# Minibinder design against a Nitrosopumilus output domain-containing protein

The binder covers a mostly helical surface of the Nitrosopumilus output domain-containing protein from a Thermoprotei archaeon. Aromatic and aliphatic side chains line this surface, interspersed with short loops and charged residues. The starting design is a 63-residue minibinder that meets it with two helices and their adjoining loops.

Target sequence: MAKEKEDLREAVLKAIDYALQLFGESVYRVVYYYCEAKFNVKRDELTDPEKIVCLADCITEIFKGASSFLEEQIISSICRSLNVDRKTLPKGFKEALKKLTAYASGAKP

Starting binder: VAMEELPLSELERRARKVGRAMERFFERNPGKLTEENLRRLRRIMRRVFIEAGLLPPDEEEEQ

Modelled complex:
């Protein structure tokens, strides 16, 4: 059902929101602004596995050496929301994001 | 509102200031992401965001 798909996608978006907000409201705002301004990717589009990699690029460009802290919280938050065992995911941030968003979108691994 | 009016190059420059502040925070505070460390970080991030011109001056500063 389209409603079930939308529920999982919204859960991913809210999980990303939560993780970023742990670091501050300004962190939350600058990341999404950067994604929109540089990659033309709106927050609503980040549930697309091909577009969520832009989020990873934004985080790396802005935070560089601190990016691993944000990455860890983001993956942990999404896994918690979707009830996914972190150990089943690839180790790479982009690869994990793509698998999680594909799962939320109903695409096959 | 103010961030929506920034050209990309200016956004990149200002966003990097925020990112550098976070890097410095974790270099100075090598502990885990405790609740206390996160609370301190959020305060610093807000101040840096204002100083970078990404948020107007805080009206709560009157306290």

Every structure and effect described here is computed, and none has experimental confirmation. Each variant is made from, and compared with, the current lead, meaning the best design up to that point. Mutations are always in the binder, and target residues are labelled as such.

## 1. L33Y + M45K + L55Q

L33Y + M45K + L55Q greatly impairs predicted binding. In the starting design, loop residue L33 rests against target F23, F69 and Q73, M45 in helix 2 meets target V27, and loop residue L55 only grazes target R29. The variant cannot be placed with confidence, so its contacts are unknown. Putting a charged lysine against a nonpolar valine is one plausible cost.

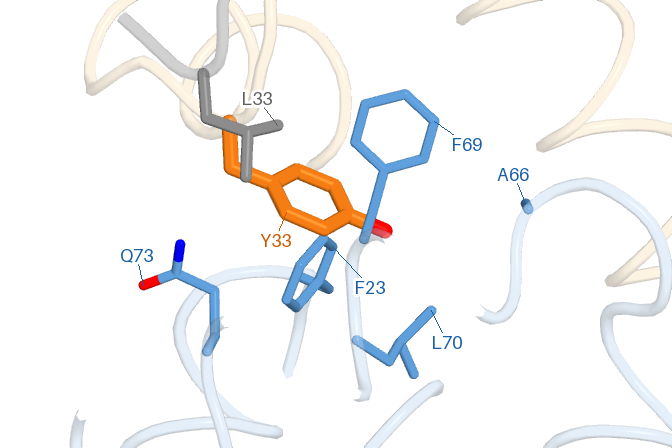
L33Y, with the variant laid onto the earlier pose, shows the old side chain in gray, the new one in orange and target F23, F69 and Q73 in blue. Each close-up shows one of several predicted models, with close polar atoms joined by dashes; some don't hold up in repeat predictions, and the text doesn't count them.

## 2. E12A + E23N + F49I

With E12A + E23N + F49I, predicted binding deteriorates, and no reliable pose emerges. In helix 1 of the lead, E12 forms a salt bridge with target K38, and E23 hydrogen-bonds to the backbone of target G65. F49, in helix 2, covers target S26 and V30. The mutations remove two negative charges and an aromatic ring, and any of these losses could matter.

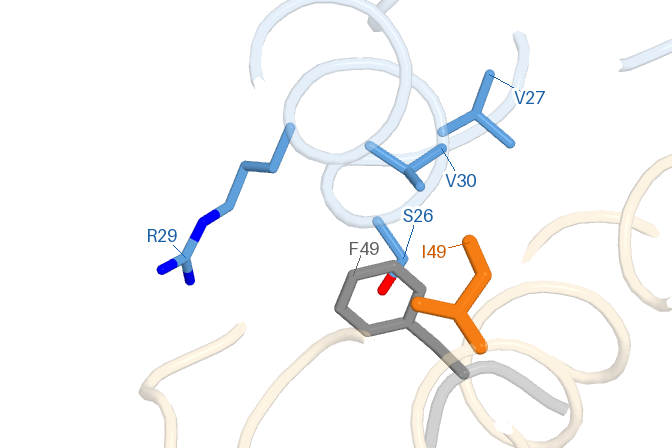
F49I is shown with target S26, V27, R29 and V30.

## 3. A15L + F26H

Against the current lead, A15L + F26H is predicted to be stronger. Both positions lie in helix 1. L15 meets target Y34 and I62, as alanine does, but offers more nonpolar surface. H26 gives up the phenylalanine's contact with target F23, keeps target F69, and gains target G65 and A66, including a hydrogen bond to the G65 backbone.

Histidine may suit this spot because it is both a flat ring and a hydrogen-bonding group. Elsewhere, binder E4 gains a salt bridge with target R29, and binder E12 a hydrogen bond to target Y34. The mutations share the credit, and both carry forward.

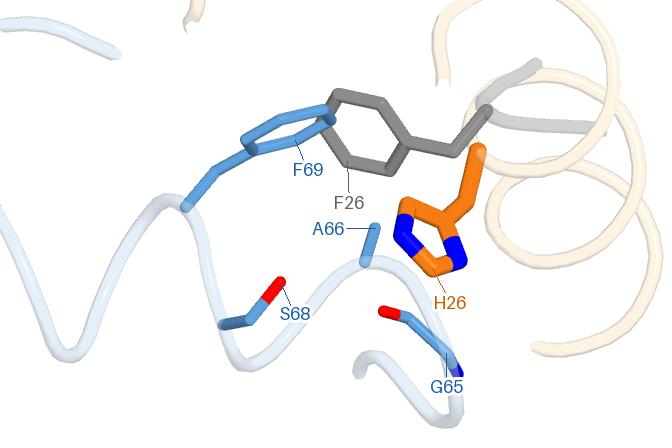
F26H is shown with target G65, A66 and F69, with the old binder laid onto the new pose.

## 4. E4I + G19I + E23L

The E4I + G19I + E23L variant is predicted to bind far worse, and its placement is uncertain. In the lead, E4 in the N-terminal loop pairs with target R29 and lies against target Y33. Isoleucine cannot form that salt bridge, and leucine cannot replace the hydrogen bond from E23 to target G65. G19, in helix 1, only brushes target I62 and K64, but a branched side chain there might crowd them.

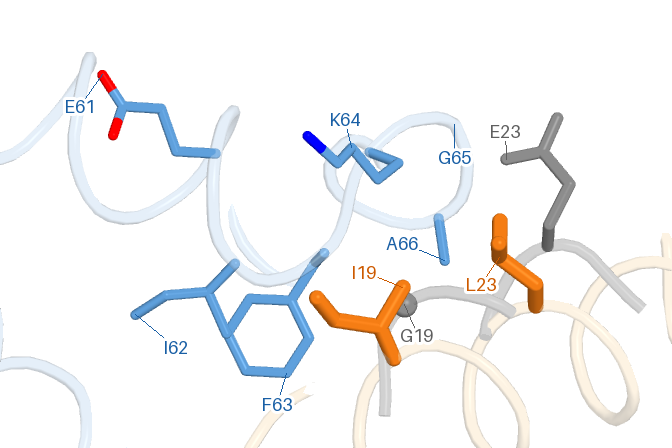
E23L and G19I are shown with target I62, F63, K64 and G65.

## 5. L15F + E23D + E61P

L15F + E23D + E61P is expected to improve binding. F15 retains target Y34 and I62 and also reaches target V30, suggesting that the larger ring fills this hydrophobic patch more fully. The shorter D23 preserves the hydrogen bond to the target G65 backbone. Binder position 61, in the C-terminal tail, makes no lasting contact before or after.

Binder F49 also picks up target I62 and F63. No mutation is isolated here, and all three enter the current lead.

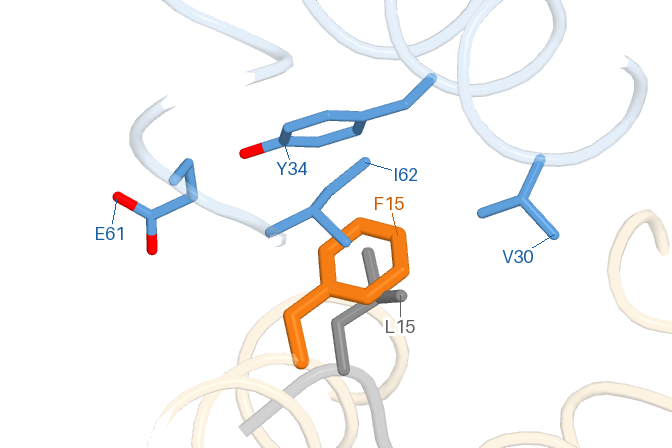
L15F is shown with target V30, Y34 and I62.

## 6. A21I + L41F + E60V

A21I + L41F + E60V leaves predicted binding about where it is. In helix 2, F41 extends the leucine's contact with target F23 to target F63 and L70. V60 in the tail finds target E25, while position 21 in helix 1 remains off the interface.

Meanwhile, binder L8 loses its contact with target Y34, and binder E12 its hydrogen bond to that residue. Gains in one area may offset losses in another. The lead is unchanged.

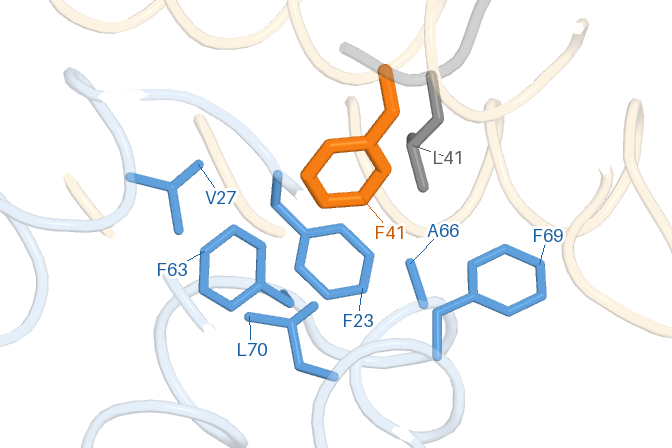
L41F is shown with target F23, F63 and L70.

## 7. L8F + E12N + M45V

With L8F + E12N + M45V, predicted binding falls sharply, leaving no dependable pose. In helix 1 of the lead, L8 and E12 both engage target Y34 and K38, while M45 in helix 2 contacts target F23 and F63. Asparagine lacks the charge for the salt bridge, valine lacks methionine's reach, and phenylalanine may be too bulky at position 8.

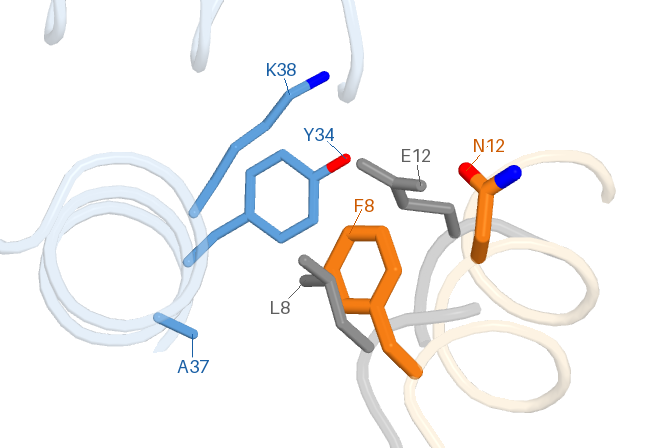
L8F and E12N are shown with target Y34, A37 and K38.

## 8. E4A + F15Y + L33S

Relative to the current lead, E4A + F15Y + L33S is predicted to be much weaker, with an unresolved pose. The mutations shorten the side chains that meet target Y33 (binder E4) and target F23 and F69 (binder L33). Tyrosine also adds a hydroxyl to the ring that sits among target V30, Y34 and I62. Burying that group without a partner could be costly, though its effect is not isolated.

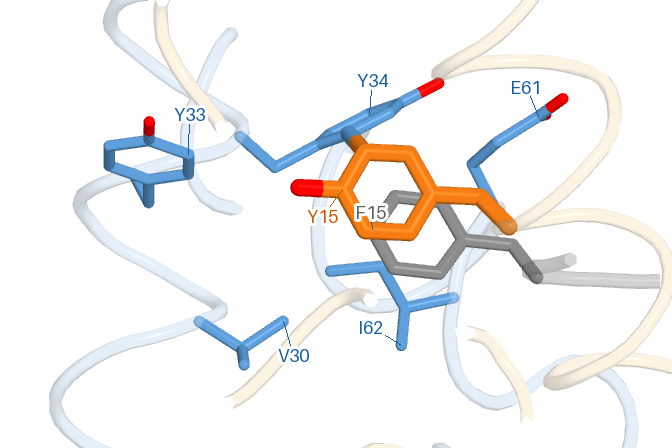
F15Y is shown with target V30, Y34 and I62.

## 9. E4K + E12M + M45Q

The E4K + E12M + M45Q variant is modelled as a far poorer binder and has no trustworthy placement. Methionine cannot reproduce the salt bridge from E12 to target K38. Glutamine puts a polar group where M45 meets target F23 and F63, and K4 may be repelled by target R29. These are inferences from the lead's structure.

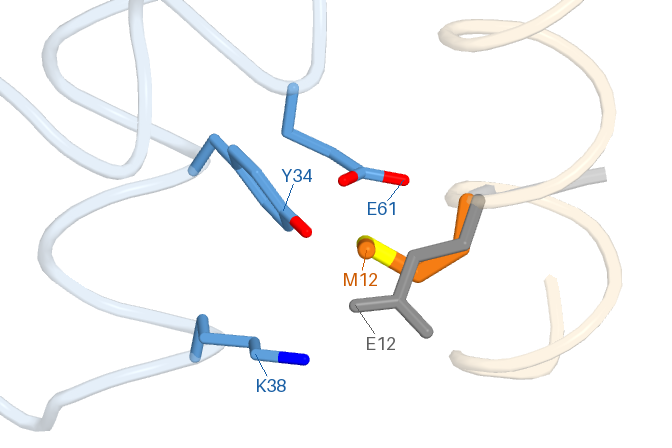
E12M is shown with target Y34, K38 and E61, with the variant laid onto the earlier pose.

## 10. M3Q + G31P

M3Q + G31P is expected to weaken binding greatly, and the model settles on no clear pose. M3, in the N-terminal loop, lies against target V30 and Y33, a setting probably less suited to a polar amide. G31, in the loop between the helices, only skims target F69, but proline could distort that loop by restricting its backbone.

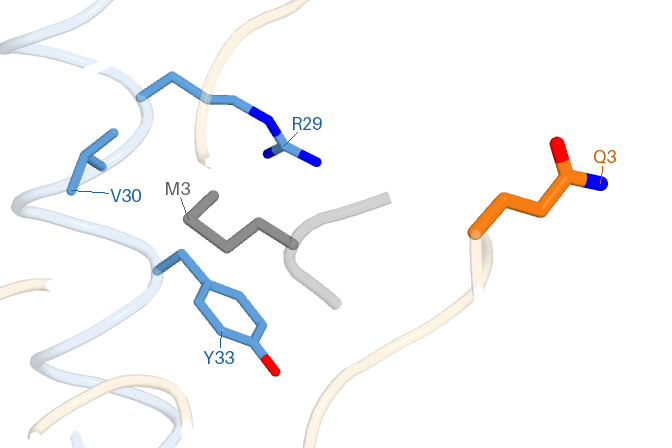
M3Q is shown with target R29, V30 and Y33, with the variant laid onto the earlier pose.

## 11. M3Y + G31A + R46K

M3Y + G31A + R46K improves predicted binding. Y3 meets the same target residues as methionine, V30 and Y33, and its broad, rigid ring may cover them better. A31 still only skims target F69. In helix 2, K46 loses the arginine's faint contact with target S26.

Elsewhere, binder R42 gains target G24, while a few other contacts lapse. The contacts alone do not explain the gain, and all three mutations carry forward into the current lead.

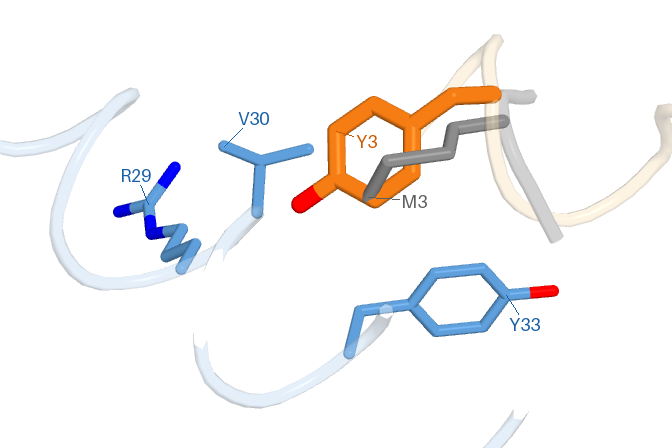
M3Y is shown with target R29, V30 and Y33.

## 12. Y3M + F49Y

With Y3M + F49Y, predicted binding deteriorates badly, and the pose becomes uncertain. Position 3 loses its ring beside target V30 and Y33. In the lead, F49 nestles among target S26, V27, V30 and F63, a largely nonpolar site that may have no place for a tyrosine hydroxyl.

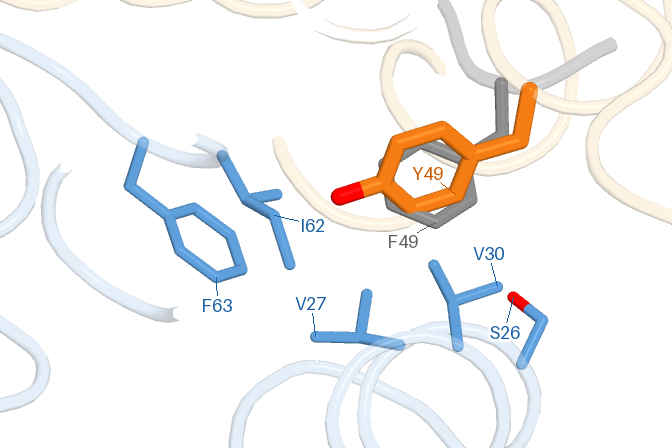
F49Y is shown with target S26, V27, V30 and F63.

## 13. Y3M + A31G + F49Y

Compared with the current lead, Y3M + A31G + F49Y is computed to be far weaker. This time the contacts can be read. M3 keeps target V30 and Y33, and G31 remains at the edge of target F69. Y49 holds target S26 and V30 but loses target V27 and F63, consistent with the hydroxyl keeping the ring from settling in. The two reversions may also contribute.

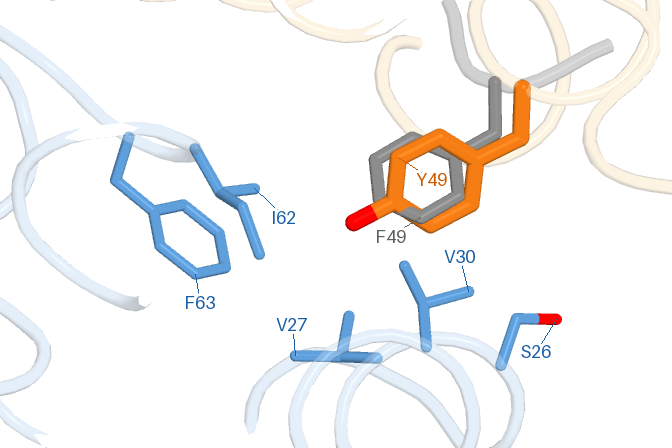
F49Y is shown with target S26, V27, V30, I62 and F63.

## 14. Y3M + E4A

The Y3M + E4A variant is predicted to bind much worse. M3 still touches target V30 and Y33. A4 keeps the backbone hydrogen bond to target Y33 but loses the glutamate's side-chain contact with that ring. Two smaller neighboring residues probably leave target Y33 less well covered.

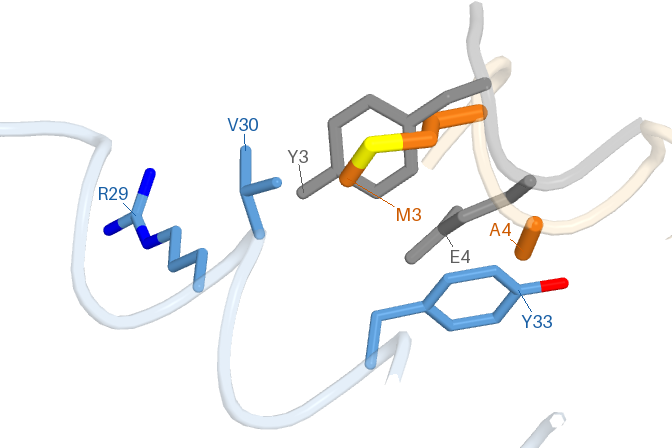
Y3M and E4A are shown with target R29, V30 and Y33.

## 15. Y3M + F15L + A31G

Y3M + F15L + A31G is expected to weaken binding substantially. Positions 3 and 31 keep their partners, while L15 retains target Y34 and I62 but no longer reaches target V30. Binder L8, L11 and L33 gain contacts, evidently without compensating. The result fits a preference for phenylalanine at position 15, although three earlier changes are undone together.

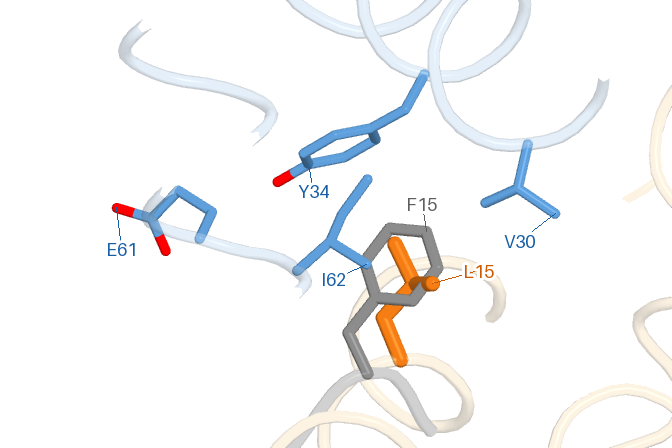
F15L is shown with target V30, Y34 and I62.

## 16. Y3M + L11I + F15L

Y3M + L11I + F15L markedly impairs predicted binding. M3 keeps its partners, and I11 in helix 1 adds target Y34 to the leucine's contact with target Y33. L15 again falls short of target V30. Binder M45 also loses target V27, and binder F49 loses target S26, suggesting that changes along helix 1 can loosen the fit of helix 2.

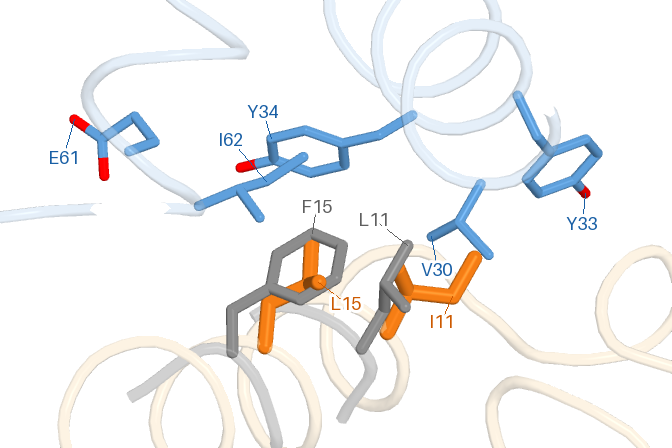
F15L and L11I are shown with target V30, Y33, Y34 and I62.

## 17. Y3M + E4S + F15L

With Y3M + E4S + F15L, predicted binding drops steeply, and the binder shifts on the target. M3 stays against target V30 and Y33, but S4 loses the backbone hydrogen bond and scarcely reaches that tyrosine. L15 loses target V30. Variants 12 through 17 all contain Y3M and all fare far worse, which points toward the value of Y3 without isolating it.

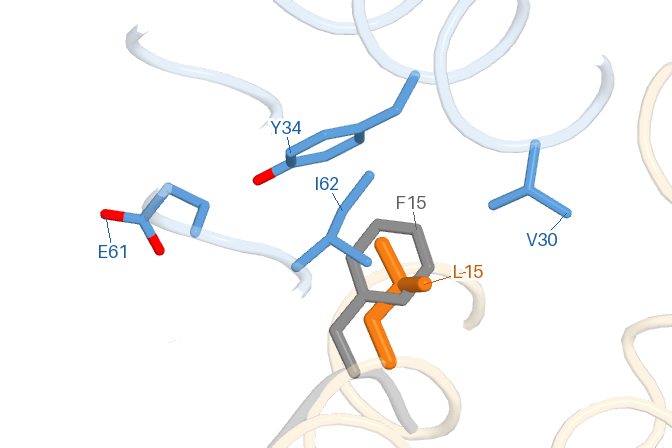
F15L is shown with target V30, Y34, E61 and I62.

## 18. R20E + D23E

Against the current lead, R20E + D23E is predicted to be much weaker. Position 20 in helix 1 has no stable target contact in either form, and E23 keeps the hydrogen bond to the target G65 backbone.

The notable changes lie further away. Binder L8 loses target Y34, and binder E12 loses its hydrogen bond to that residue while approaching the like-charged target E61. The charge reversal or the longer acid may reposition helix 1, but the local contacts do not explain so large a drop.

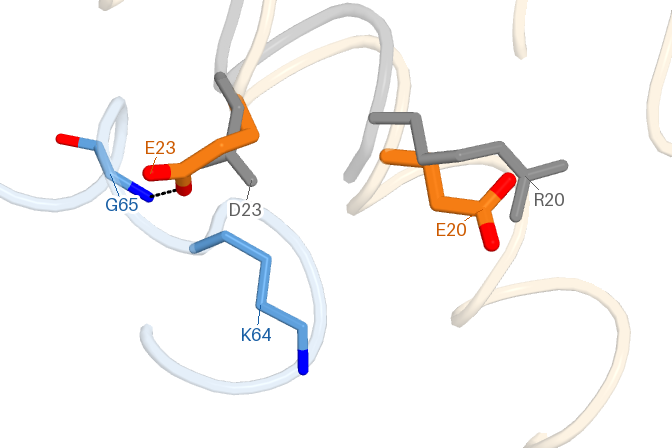
D23E and R20E are shown with target K64 and G65.

## The final design and the target's preferences

The best design overall is variant 11, which differs from the start by M3Y + A15F + E23D + F26H + G31A + R46K + E61P. Its predicted binding is far better than the starting design's, and its interface is modelled with confidence.

Final binder: VAYEELPLSELERRFRKVGRAMDRFHERNPAKLTEENLRRLRRIMKRVFIEAGLLPPDEEPEQ

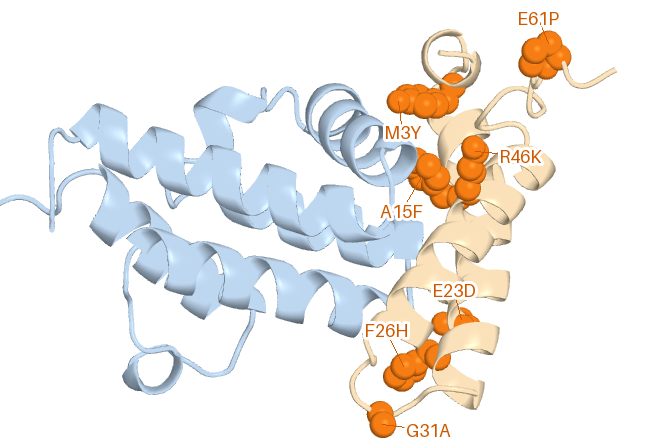
The final complex shows the target in pale blue, the binder in pale orange and the side chains that differ from the start as orange spheres.

The predictions favor large hydrophobic side chains through the middle of the interface. Binder F15 spans target V30, Y34 and I62, and binder F49 covers target S26, V27, V30 and F63. Binder M22, L38, L41 and M45 supply further nonpolar contact around target F23 and F63, while binder F25 and L33 meet target F69. At the N-terminal end, the favored arrangement has an aromatic Y3, with E4 and L11, against target Y33.

At the edges, the predictions favor specific polar partners. Binder E12, supported by L8, pairs with target K38 and hydrogen-bonds to target Y34. A short acid at binder position 23 and a histidine at 26 engage the target G65 backbone, and binder R42 bonds to the backbone of target Q21.

Because mutations come in groups, the cautions are inferences. The predictions disfavor variants that remove the charge at binder position 12, shrink the side chains at 3, 4 or 15, add a hydroxyl at 15 or 49, or put a polar or short residue at 45. Proline at 31 and the pairing of glutamates at 20 and 23 also warrant caution. Extra contacts alone, as seen with F41, do not guarantee a predicted gain.